Sequential edits to an 81-residue minibinder for a Type I restriction modification DNA specificity domain

The target is a Type I restriction modification DNA specificity domain-containing protein from Alphaproteobacteria, and the sequence shown may be one domain of it.

Target sequence: MPYRLADVCNVLSGFTARERLEEDAGGVLTIQMRDVTDSATVNPALLMKSTFGGAMERYLAGAGDVVFRSRGERNAAAYLDDRFVEPAVAVLPILILRPKAGVVPEYLAWAINRPEAQRHFDSDARGATIRMIPKASIESLVLEIPDVATQKKVAKIDALSRREAELTMELMEMRRQLIAYCLQSQIKNVPDNGKAGRK

Starting binder sequence: MSKFFFFFGDNIAKEILMKLGIYEGKIQMEVNGDSADFKISLRNISGKEFSETITVSLDDDDEDDLDEQIREFFRKIEKSQ

Structure prediction before any mutation:
Amino acid sequence: MPYRLADVCNVLSGFTARERLEEDAGGVLTIQMRDVTDSATVNPALLMKSTFGGAMERYLAGAGDVVFRSRGERNAAAYLDDRFVEPAVAVLPILILRPKAGVVPEYLAWAINRPEAQRHFDSDARGATIRMIPKASIESLVLEIPDVATQKKVAKIDALSRREAELTMELMEMRRQLIAYCLQSQIKNVPDNGKAGRK
Amino acid sequence: MSKFFFFFGDNIAKEILMKLGIYEGKIQMEVNGDSADFKISLRNISGKEFSETITVSLDDDDEDDLDEQIREFFRKIEKSQ
């Protein structure tokens, strides 16, 4: 059954930072554009902490939320898992997508990252210099929301597929490093007319 | 980037594969109903091949440690040499 995104989650704006954020170890975890990548997750151990004035509480995201990057060429969604033992402030242009009952956050992130959803955002993108996805475009995205068991299965397959790709890249990089090592060894061991340095 | 070490959790997988002379590797996932199979194929510089299939449940809410099972496969190969 198709649903509009606004009907299945609350779409909340991030905090408007008027000044450059400064790291403060006693502050609050902070999610910025650079923290929302194609990995579909946010690692709280990598987030900076900062101090915020004013009413920051309405901009807090935590486990079970999805964050969306509304600016730039990559409009990725990432979910916050139970590694978030404390909440984080989402800073514009990050939006908070808070799923309602019956919507699995991991599934929601997957659905938003699909090519069909990304084409929807592309058709609504604004800005000649810096590409922006309007909040209304996000809210009007049409999604299929199957039962929770199906949502969880889809999300797990996507996560495993992402892990497969990561491991493949790691094996390829190892191969490149080993080949470089072998080539170095072959150069050192090439015999000549007794004039070559050994080793 | 040193992303390889982060994804395996430490240097141990890289050290084992380098020690064994593994220069070619492939991993491929296949979804089979309620499970996913990860087929891992490695080949060392002498042309010897090693393979393993690791199965992960798709119905389990608990996270299976795919990386730990892969690491154990590498340790088994190392011990067999």

The structures and the outcomes below are all computed rather than measured, so the binding effects described may not match what an experiment would show.

The first step places lysine in place of Met18, in helix 1 of the binder. The edited design scores level with the parent sequence, which stays as it is. In the parent model, Met18 rests against the target's Leu178. The lysine makes no lasting contact with the target, and the binder's Phe8, in the loop before the helix, also loses its contact with the target's Leu167. Since giving up these contacts changes so little, the methionine probably contributes little to the predicted binding here.

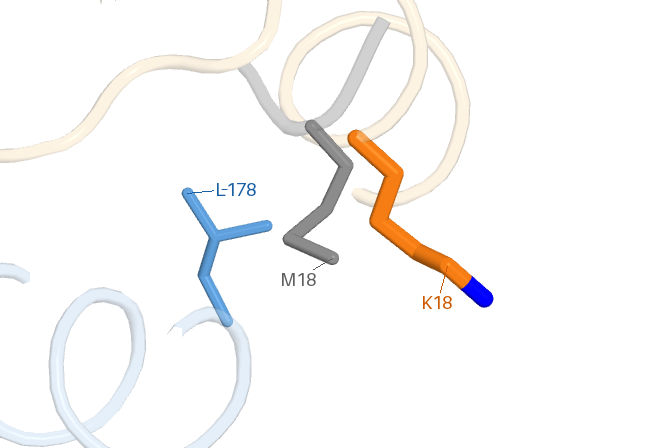
Lysine in place of Met18, with the old side chain in gray, the new one in orange and the target's Leu178 in blue. Only one of the repeated predictions is pictured each time, with dashes for its possible hydrogen bonds; the description keeps to bonds found in a majority of the models.

The second step puts asparagine in place of Met29, in strand 1. The edit is strongly disfavored by the calculation, scoring far below the parent sequence, and is not kept. Met29 lies against the target's Leu160, Ser161 and Glu164, while its backbone hydrogen-bonds to Glu164. Asparagine keeps a hydrogen bond to Glu164 and touches Leu160, but no longer covers Ser161. Nearby, the binder's Phe38 loses Leu160, and Ile27 exchanges Thr168 for Glu164. New contacts from Phe4 to Met169 and from Met18 to Gln177 do not make up the difference. A likely reason is that asparagine, shorter and polar, is a poor substitute for a long nonpolar side chain beside Leu160.

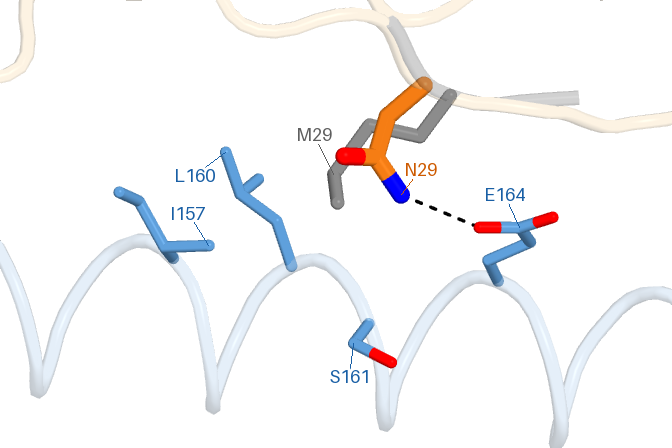
Asparagine in place of Met29, with the target's Ile157, Leu160, Ser161 and Glu164.

The third step combines two edits, histidine in place of Phe4 in the N-terminal loop and arginine in place of Glu68 in helix 2. The pair scores above the parent sequence, and both edits are carried forward. Their own contacts do not explain the gain. Phe4 only grazes the target's Glu170 and Met174, the histidine holds nothing consistently, and residue 68 has no lasting contact in either form. Elsewhere, the binder's Asp60 gains a salt bridge with the target's Lys156, whereas Phe8 loses Leu167, Met18 loses Leu178, and Glu63 comes near the like-charged Glu106. As the edits arrive together, the predicted gain cannot be assigned to either one.

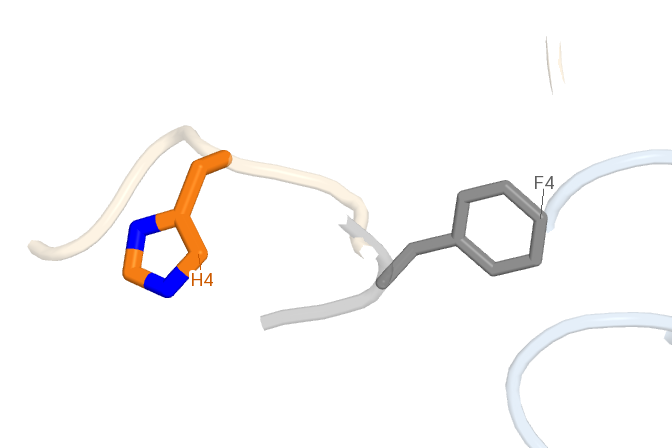
Histidine in place of Phe4, with the old binder laid onto the new pose and no target residue close enough to be drawn.

Step four introduces aspartate in place of Val31, in strand 1. This is expected to be a much weaker binder than the parent sequence, and the valine stays. Val31 sits against the target's Ile157, a contact between two nonpolar side chains. The aspartate is left with only a marginal touch on the same isoleucine. The loss plausibly reflects the cost of setting a negative charge beside a nonpolar residue that can offer it nothing in return.

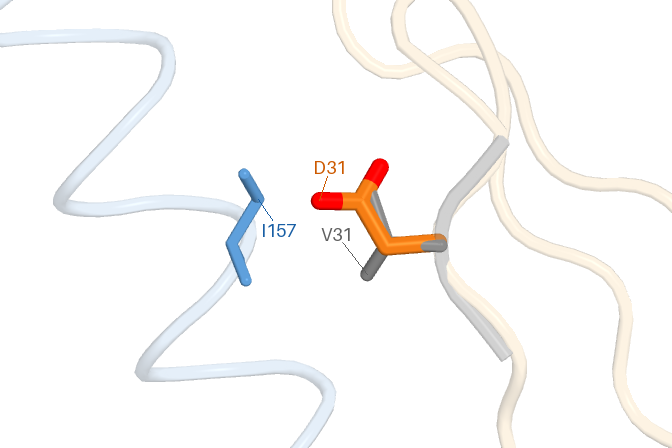
Aspartate in place of Val31, with the target's Ile157.

In step five, phenylalanine stands in place of Tyr23, at the strand 1 position facing the end of the target site. The calculation finds no real difference from the parent sequence, and the edit is not adopted. Tyr23 lies against the target's Arg175 and Leu178, and its backbone hydrogen-bonds to Arg175. With phenylalanine, the contact with Arg175 remains, Ile179 replaces Leu178, and the backbone hydrogen bond is no longer seen. The aromatic ring is common to both versions, which may be why the result hardly moves.

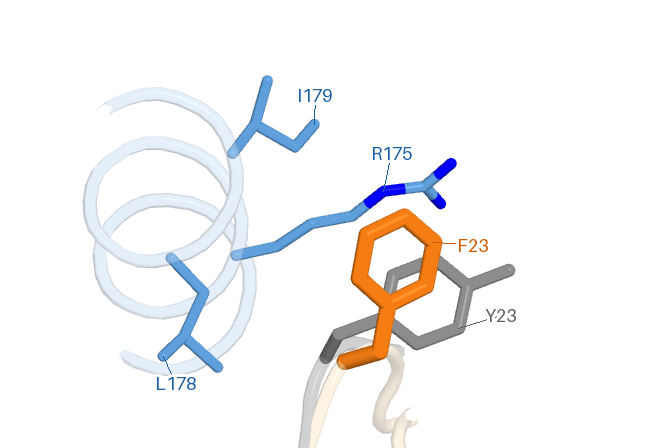
Phenylalanine in place of Tyr23, with the target's Arg175, Leu178 and Ile179.

Step six tests valine in place of Phe8, in the N-terminal loop. It ranks about equal to the parent sequence, so Phe8 is retained. In the current parent model this phenylalanine has no lasting contact with the target, and the valine makes only fleeting ones with Arg163 and Glu170. With so little contact on either side of the edit, a neutral result is unsurprising.

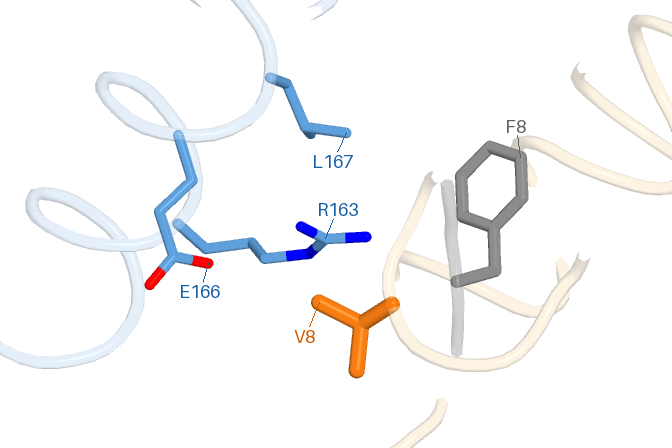
Valine in place of Phe8, with the target's Arg163, Glu166 and Leu167.

Step seven sets tyrosine in place of Phe38, in strand 2. The edited sequence falls far below the parent sequence and is set aside. Phe38 rests on the target's Leu160. Judged by contacts alone, tyrosine looks like an improvement, because its side chain hydrogen-bonds to the backbone of Leu160 and it touches both Leu160 and Glu164. The only recorded loss is between the binder's Ile27 and the target's Thr168. One possible reading is that the added hydroxyl, being polar, costs more in this nonpolar spot than its hydrogen bond returns, though the contacts themselves do not show this.

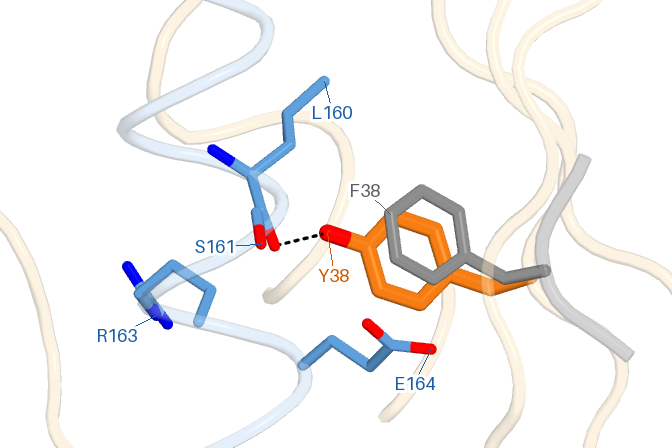
Tyrosine in place of Phe38, with the target's Leu160, Ser161, Arg163 and Glu164.

Step eight brings in lysine in place of Phe7, in the N-terminal loop. The predicted effect is close to nil, and the parent sequence is unchanged. This is hard to square with the contacts. Phe7 reaches the target's Leu167, Glu170, Leu171 and Met174, and its backbone hydrogen-bonds to Glu170, while the lysine merely brushes Arg163 and Glu170. The contacts do not explain why so large a loss goes almost unnoticed. It does suggest that a broad set of modelled contacts in this loop need not mean a large share of the predicted binding.

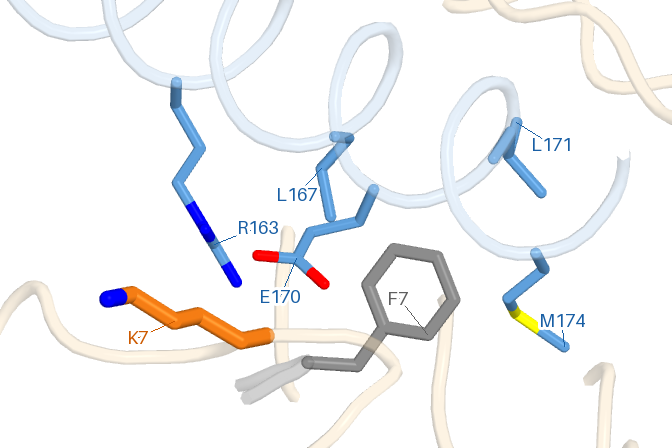
Lysine in place of Phe7, with the target's Arg163, Leu167, Glu170, Leu171 and Met174.

Step nine has tyrosine in place of Asp67, in helix 2. The edit is computed to be unfavorable, scoring below the parent sequence, and aspartate remains. Asp67 forms a salt bridge with the target's Arg163, and tyrosine replaces it with an uncharged hydrogen bond to the same residue. The binder's Leu42 gains a contact with Leu171, while Phe7 loses one with Glu170. The simplest inference is that arginine is better matched by a negatively charged partner than by a neutral one.

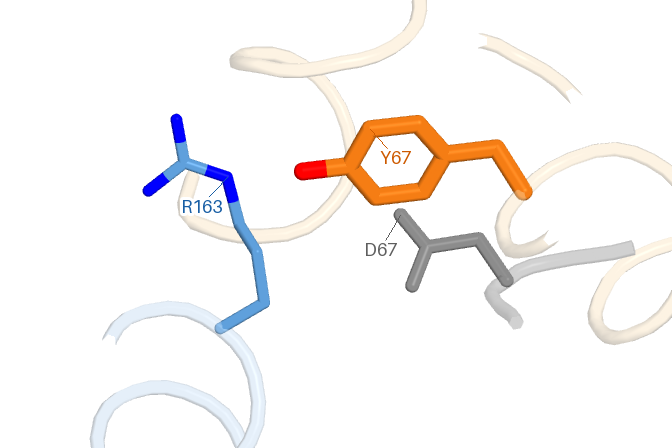
Tyrosine in place of Asp67, with the target's Arg163.

Step ten joins two edits, glycine in place of Phe5 in the N-terminal loop and tyrosine in place of Phe38 in strand 2. Together they are expected to give a weaker binder than the parent sequence, and neither is kept. Residue 5 has no lasting contact with the target as phenylalanine or as glycine. At position 38, the tyrosine again hydrogen-bonds through its side chain to the backbone of Leu160 and lies against Leu160 and Glu164. Tyrosine at this position is also unfavorable by itself in step seven, so it probably accounts for at least part of the loss. What the glycine does cannot be separated out.

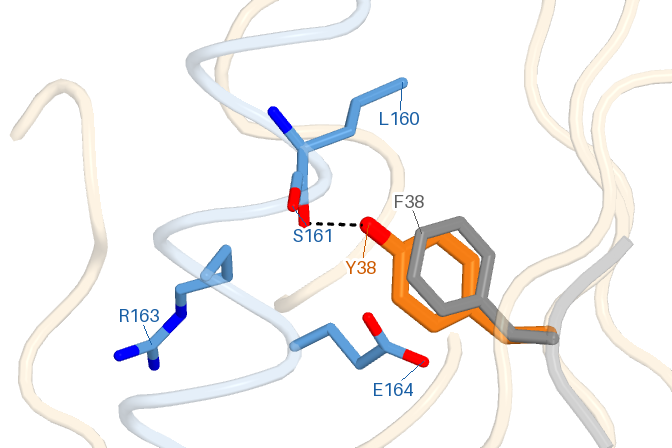
Tyrosine in place of Phe38, made together with glycine in place of Phe5, with the target's Leu160, Ser161, Arg163 and Glu164.

Step eleven returns to helix 1 with leucine in place of Met18. The score is essentially that of the parent sequence, and methionine stays. Met18 now makes only slight contact with the target's Met174 and Leu178, and leucine does much the same with Met174 and Gln177. One nonpolar side chain of moderate size replaces another at a lightly used position, which fits the absence of a clear change.

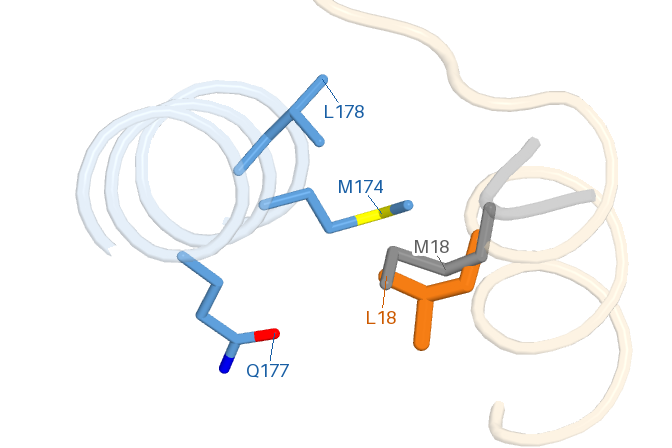
Leucine in place of Met18, with the target's Met174, Gln177 and Leu178.

Step twelve exchanges a single methylene group, with valine in place of Ile45, a loop residue. The calculation scarcely separates the result from the parent sequence, and isoleucine is retained. Both side chains rest against the target's Leu178. The binder's Phe7 also gains a backbone hydrogen bond to Arg163, with no visible benefit to the score. The two residues are so alike in shape and polarity that a neutral outcome is reasonable.

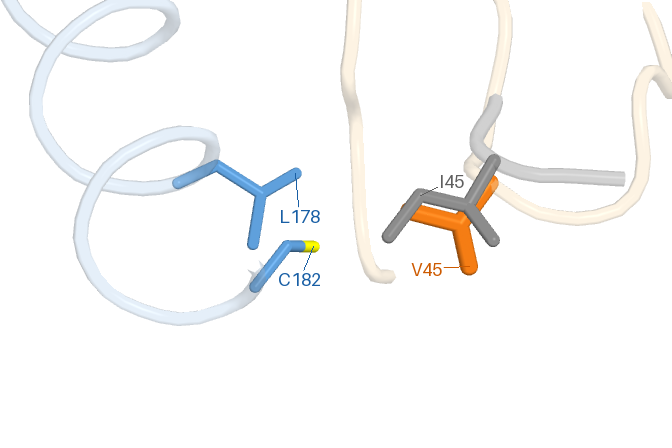
Valine in place of Ile45, with the target's Leu178 and Cys182.

Step thirteen places histidine in place of Phe5, in the N-terminal loop. It is predicted to bind about as well as the parent sequence, which carries on unaltered. Phe5 has no lasting contact with the target, and the histidine comes only lightly against Arg163 and Glu166. Such slight contacts give little reason to expect a shift in either direction.

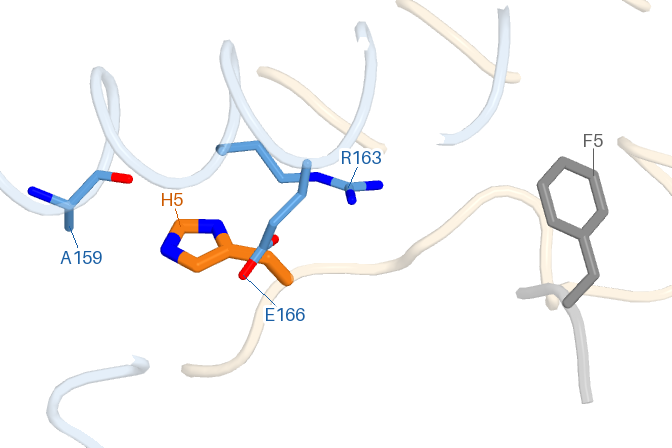
Histidine in place of Phe5, with the old binder laid onto the new pose and the target's Ala159, Arg163 and Glu166.

Step fourteen installs isoleucine in place of Gly25, in strand 1. It scores far below the parent sequence, and glycine is kept. Gly25 lies just within reach of the target's Leu171, and isoleucine makes that contact a firm one. In exchange, the binder's Tyr23 loses Leu178 and Leu66 loses Arg163. The added bulk may therefore disturb the fit of its neighbors, so that one new nonpolar contact comes at too high a price.

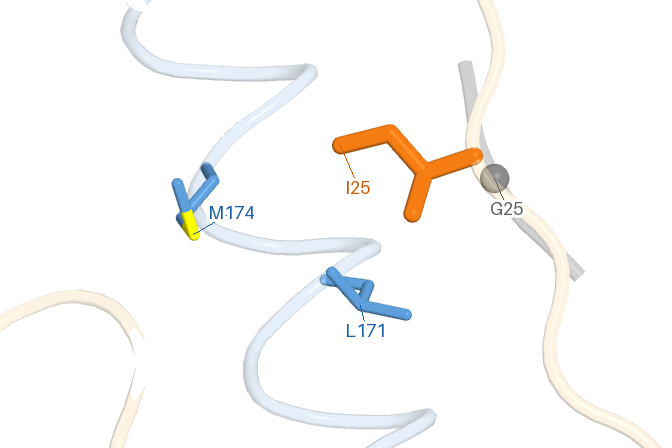
Isoleucine in place of Gly25, with the target's Leu171 and Met174.

Step fifteen pairs tyrosine in place of Phe5 with valine in place of Ile22, both in loops. The pair is neither favored nor disfavored by the calculation, and the parent sequence keeps its original residues. Residue 5 lacks a lasting contact in both forms, and residue 22 stays at the margin of Leu178 in both. The binder's Phe7 loses its contact with Glu170, with no evident effect. Only the combined result is known, so small opposing effects cannot be excluded.

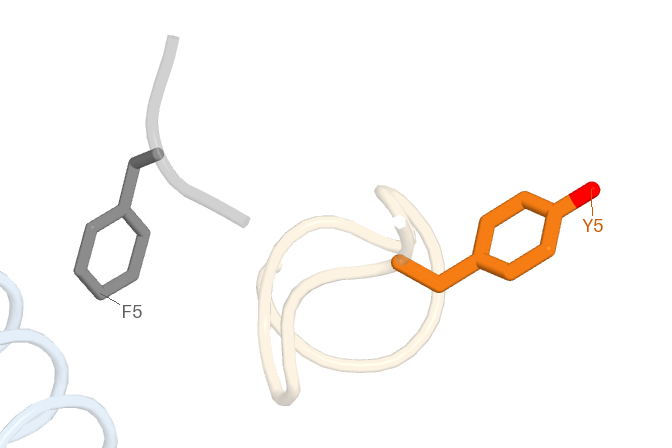
Tyrosine in place of Phe5, made together with valine in place of Ile22, with the old binder laid onto the new pose and no target residue close enough to be drawn.

Step sixteen substitutes phenylalanine in place of Leu17, in helix 1. The edit is favored by the calculation, scoring above the parent sequence, and is carried forward alongside His4 and Arg68. Leu17 rests on the target's Met174, and the phenylalanine covers both Met174 and Leu171. The binder's Leu66 loses Arg163, yet the overall result still improves. The larger aromatic side chain probably helps by covering more of the nonpolar surface at this point.

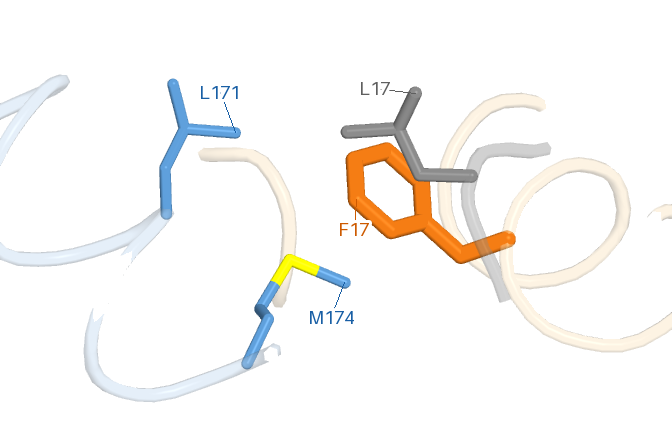
Phenylalanine in place of Leu17, with the target's Leu171 and Met174.

Step seventeen uses threonine in place of Gly9, in the loop just before helix 1. No meaningful change is predicted, and glycine remains. Gly9 sits at the edge of contact with the target's Glu170, and threonine has no lasting contact at all. The position appears to lie outside the part of the interface that matters to the prediction.

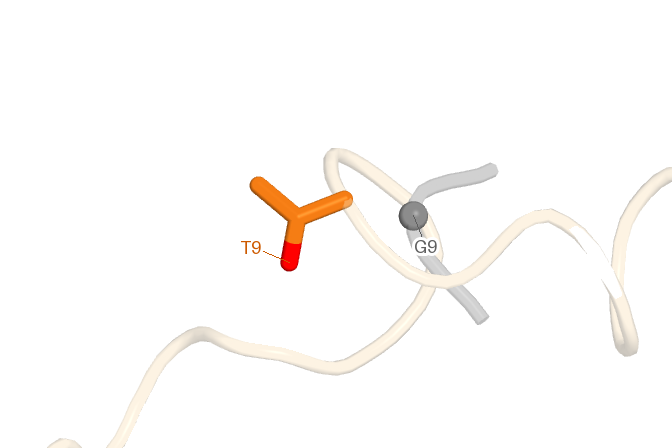
Threonine in place of Gly9, with no target residue close enough to be drawn.

Step eighteen tries lysine in place of Met18, now in a parent sequence that carries His4, Phe17 and Arg68. Here the edit scores above the parent sequence and is carried forward. Neither methionine nor lysine has a lasting contact with the target in this setting. The changes appear elsewhere in the binder, where Phe5 meets Leu167, the backbone of Ile27 hydrogen-bonds to Thr168, and Phe38 adds Glu164. The same edit is neutral in the first step, so its predicted value seems to depend on the surrounding sequence. The contacts do not show how residue 18 would bring these changes about.

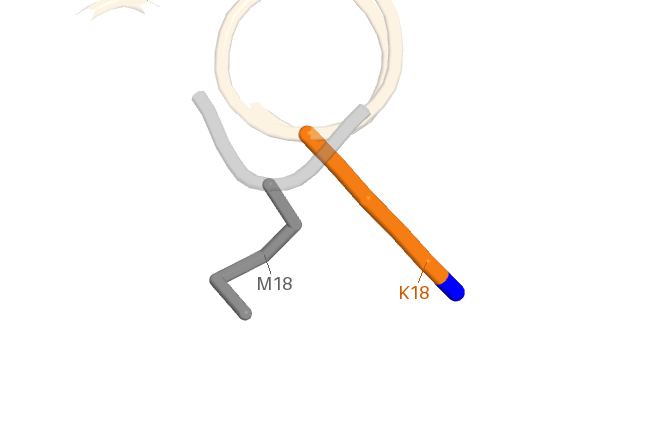
Lysine in place of Met18 in the later parent sequence, with no target residue close enough to be drawn.

The overall best design is this last one, which differs from the starting sequence by His4, Phe17, Lys18 and Arg68. It is expected to be a far stronger binder than the starting design, and its interface is predicted with confidence.

Final binder sequence: MSKHFFFFGDNIAKEIFKKLGIYEGKIQMEVNGDSADFKISLRNISGKEFSETITVSLDDDDEDDLDRQIREFFRKIEKSQ

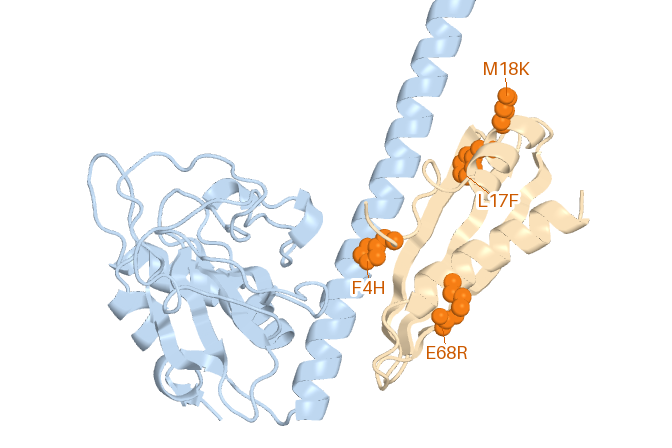
The whole final complex, with the target in pale blue, the binder in pale orange and the side chains that differ from the start as orange spheres.

Taken together, the predictions favor a binder that lays nonpolar side chains along the target's helices and sets acidic ones opposite its basic residues. The clearest requirements are in the two strands. Position 29 favors a long nonpolar side chain such as methionine against Leu160, and position 31 a nonpolar one such as valine against Ile157. Position 38 favors phenylalanine over tyrosine, even though tyrosine gains a hydrogen bond. In helix 1, position 17 favors a large aromatic side chain that covers Leu171 and Met174. Position 25 favors glycine, as the one bulkier residue tried there is strongly disfavored.

Charge matters most visibly at position 67, where aspartate opposite Arg163 is preferred to tyrosine. The final model also pairs Asp34 and Asp59 with Lys153, and Asp60 with Lys156. No edit tests these residues, so keeping them is a cautious choice rather than a demonstrated need.

Other positions leave more freedom. Single edits at positions 5, 7, 8 and 9 of the N-terminal loop are all close to neutral, even where many contacts disappear, and so are the conservative changes at positions 23 and 45. Lysine at position 18 is favored only in the later sequence, and the benefit of His4 and Arg68 is known only for the pair. What the predictions advise against is a polar or charged side chain at positions 29 and 31, an added hydroxyl at position 38, extra bulk at position 25, and the loss of the negative charge at position 67. They also caution against judging an edit by its contacts alone, since some edits that gain contacts score worse and others that lose them score the same.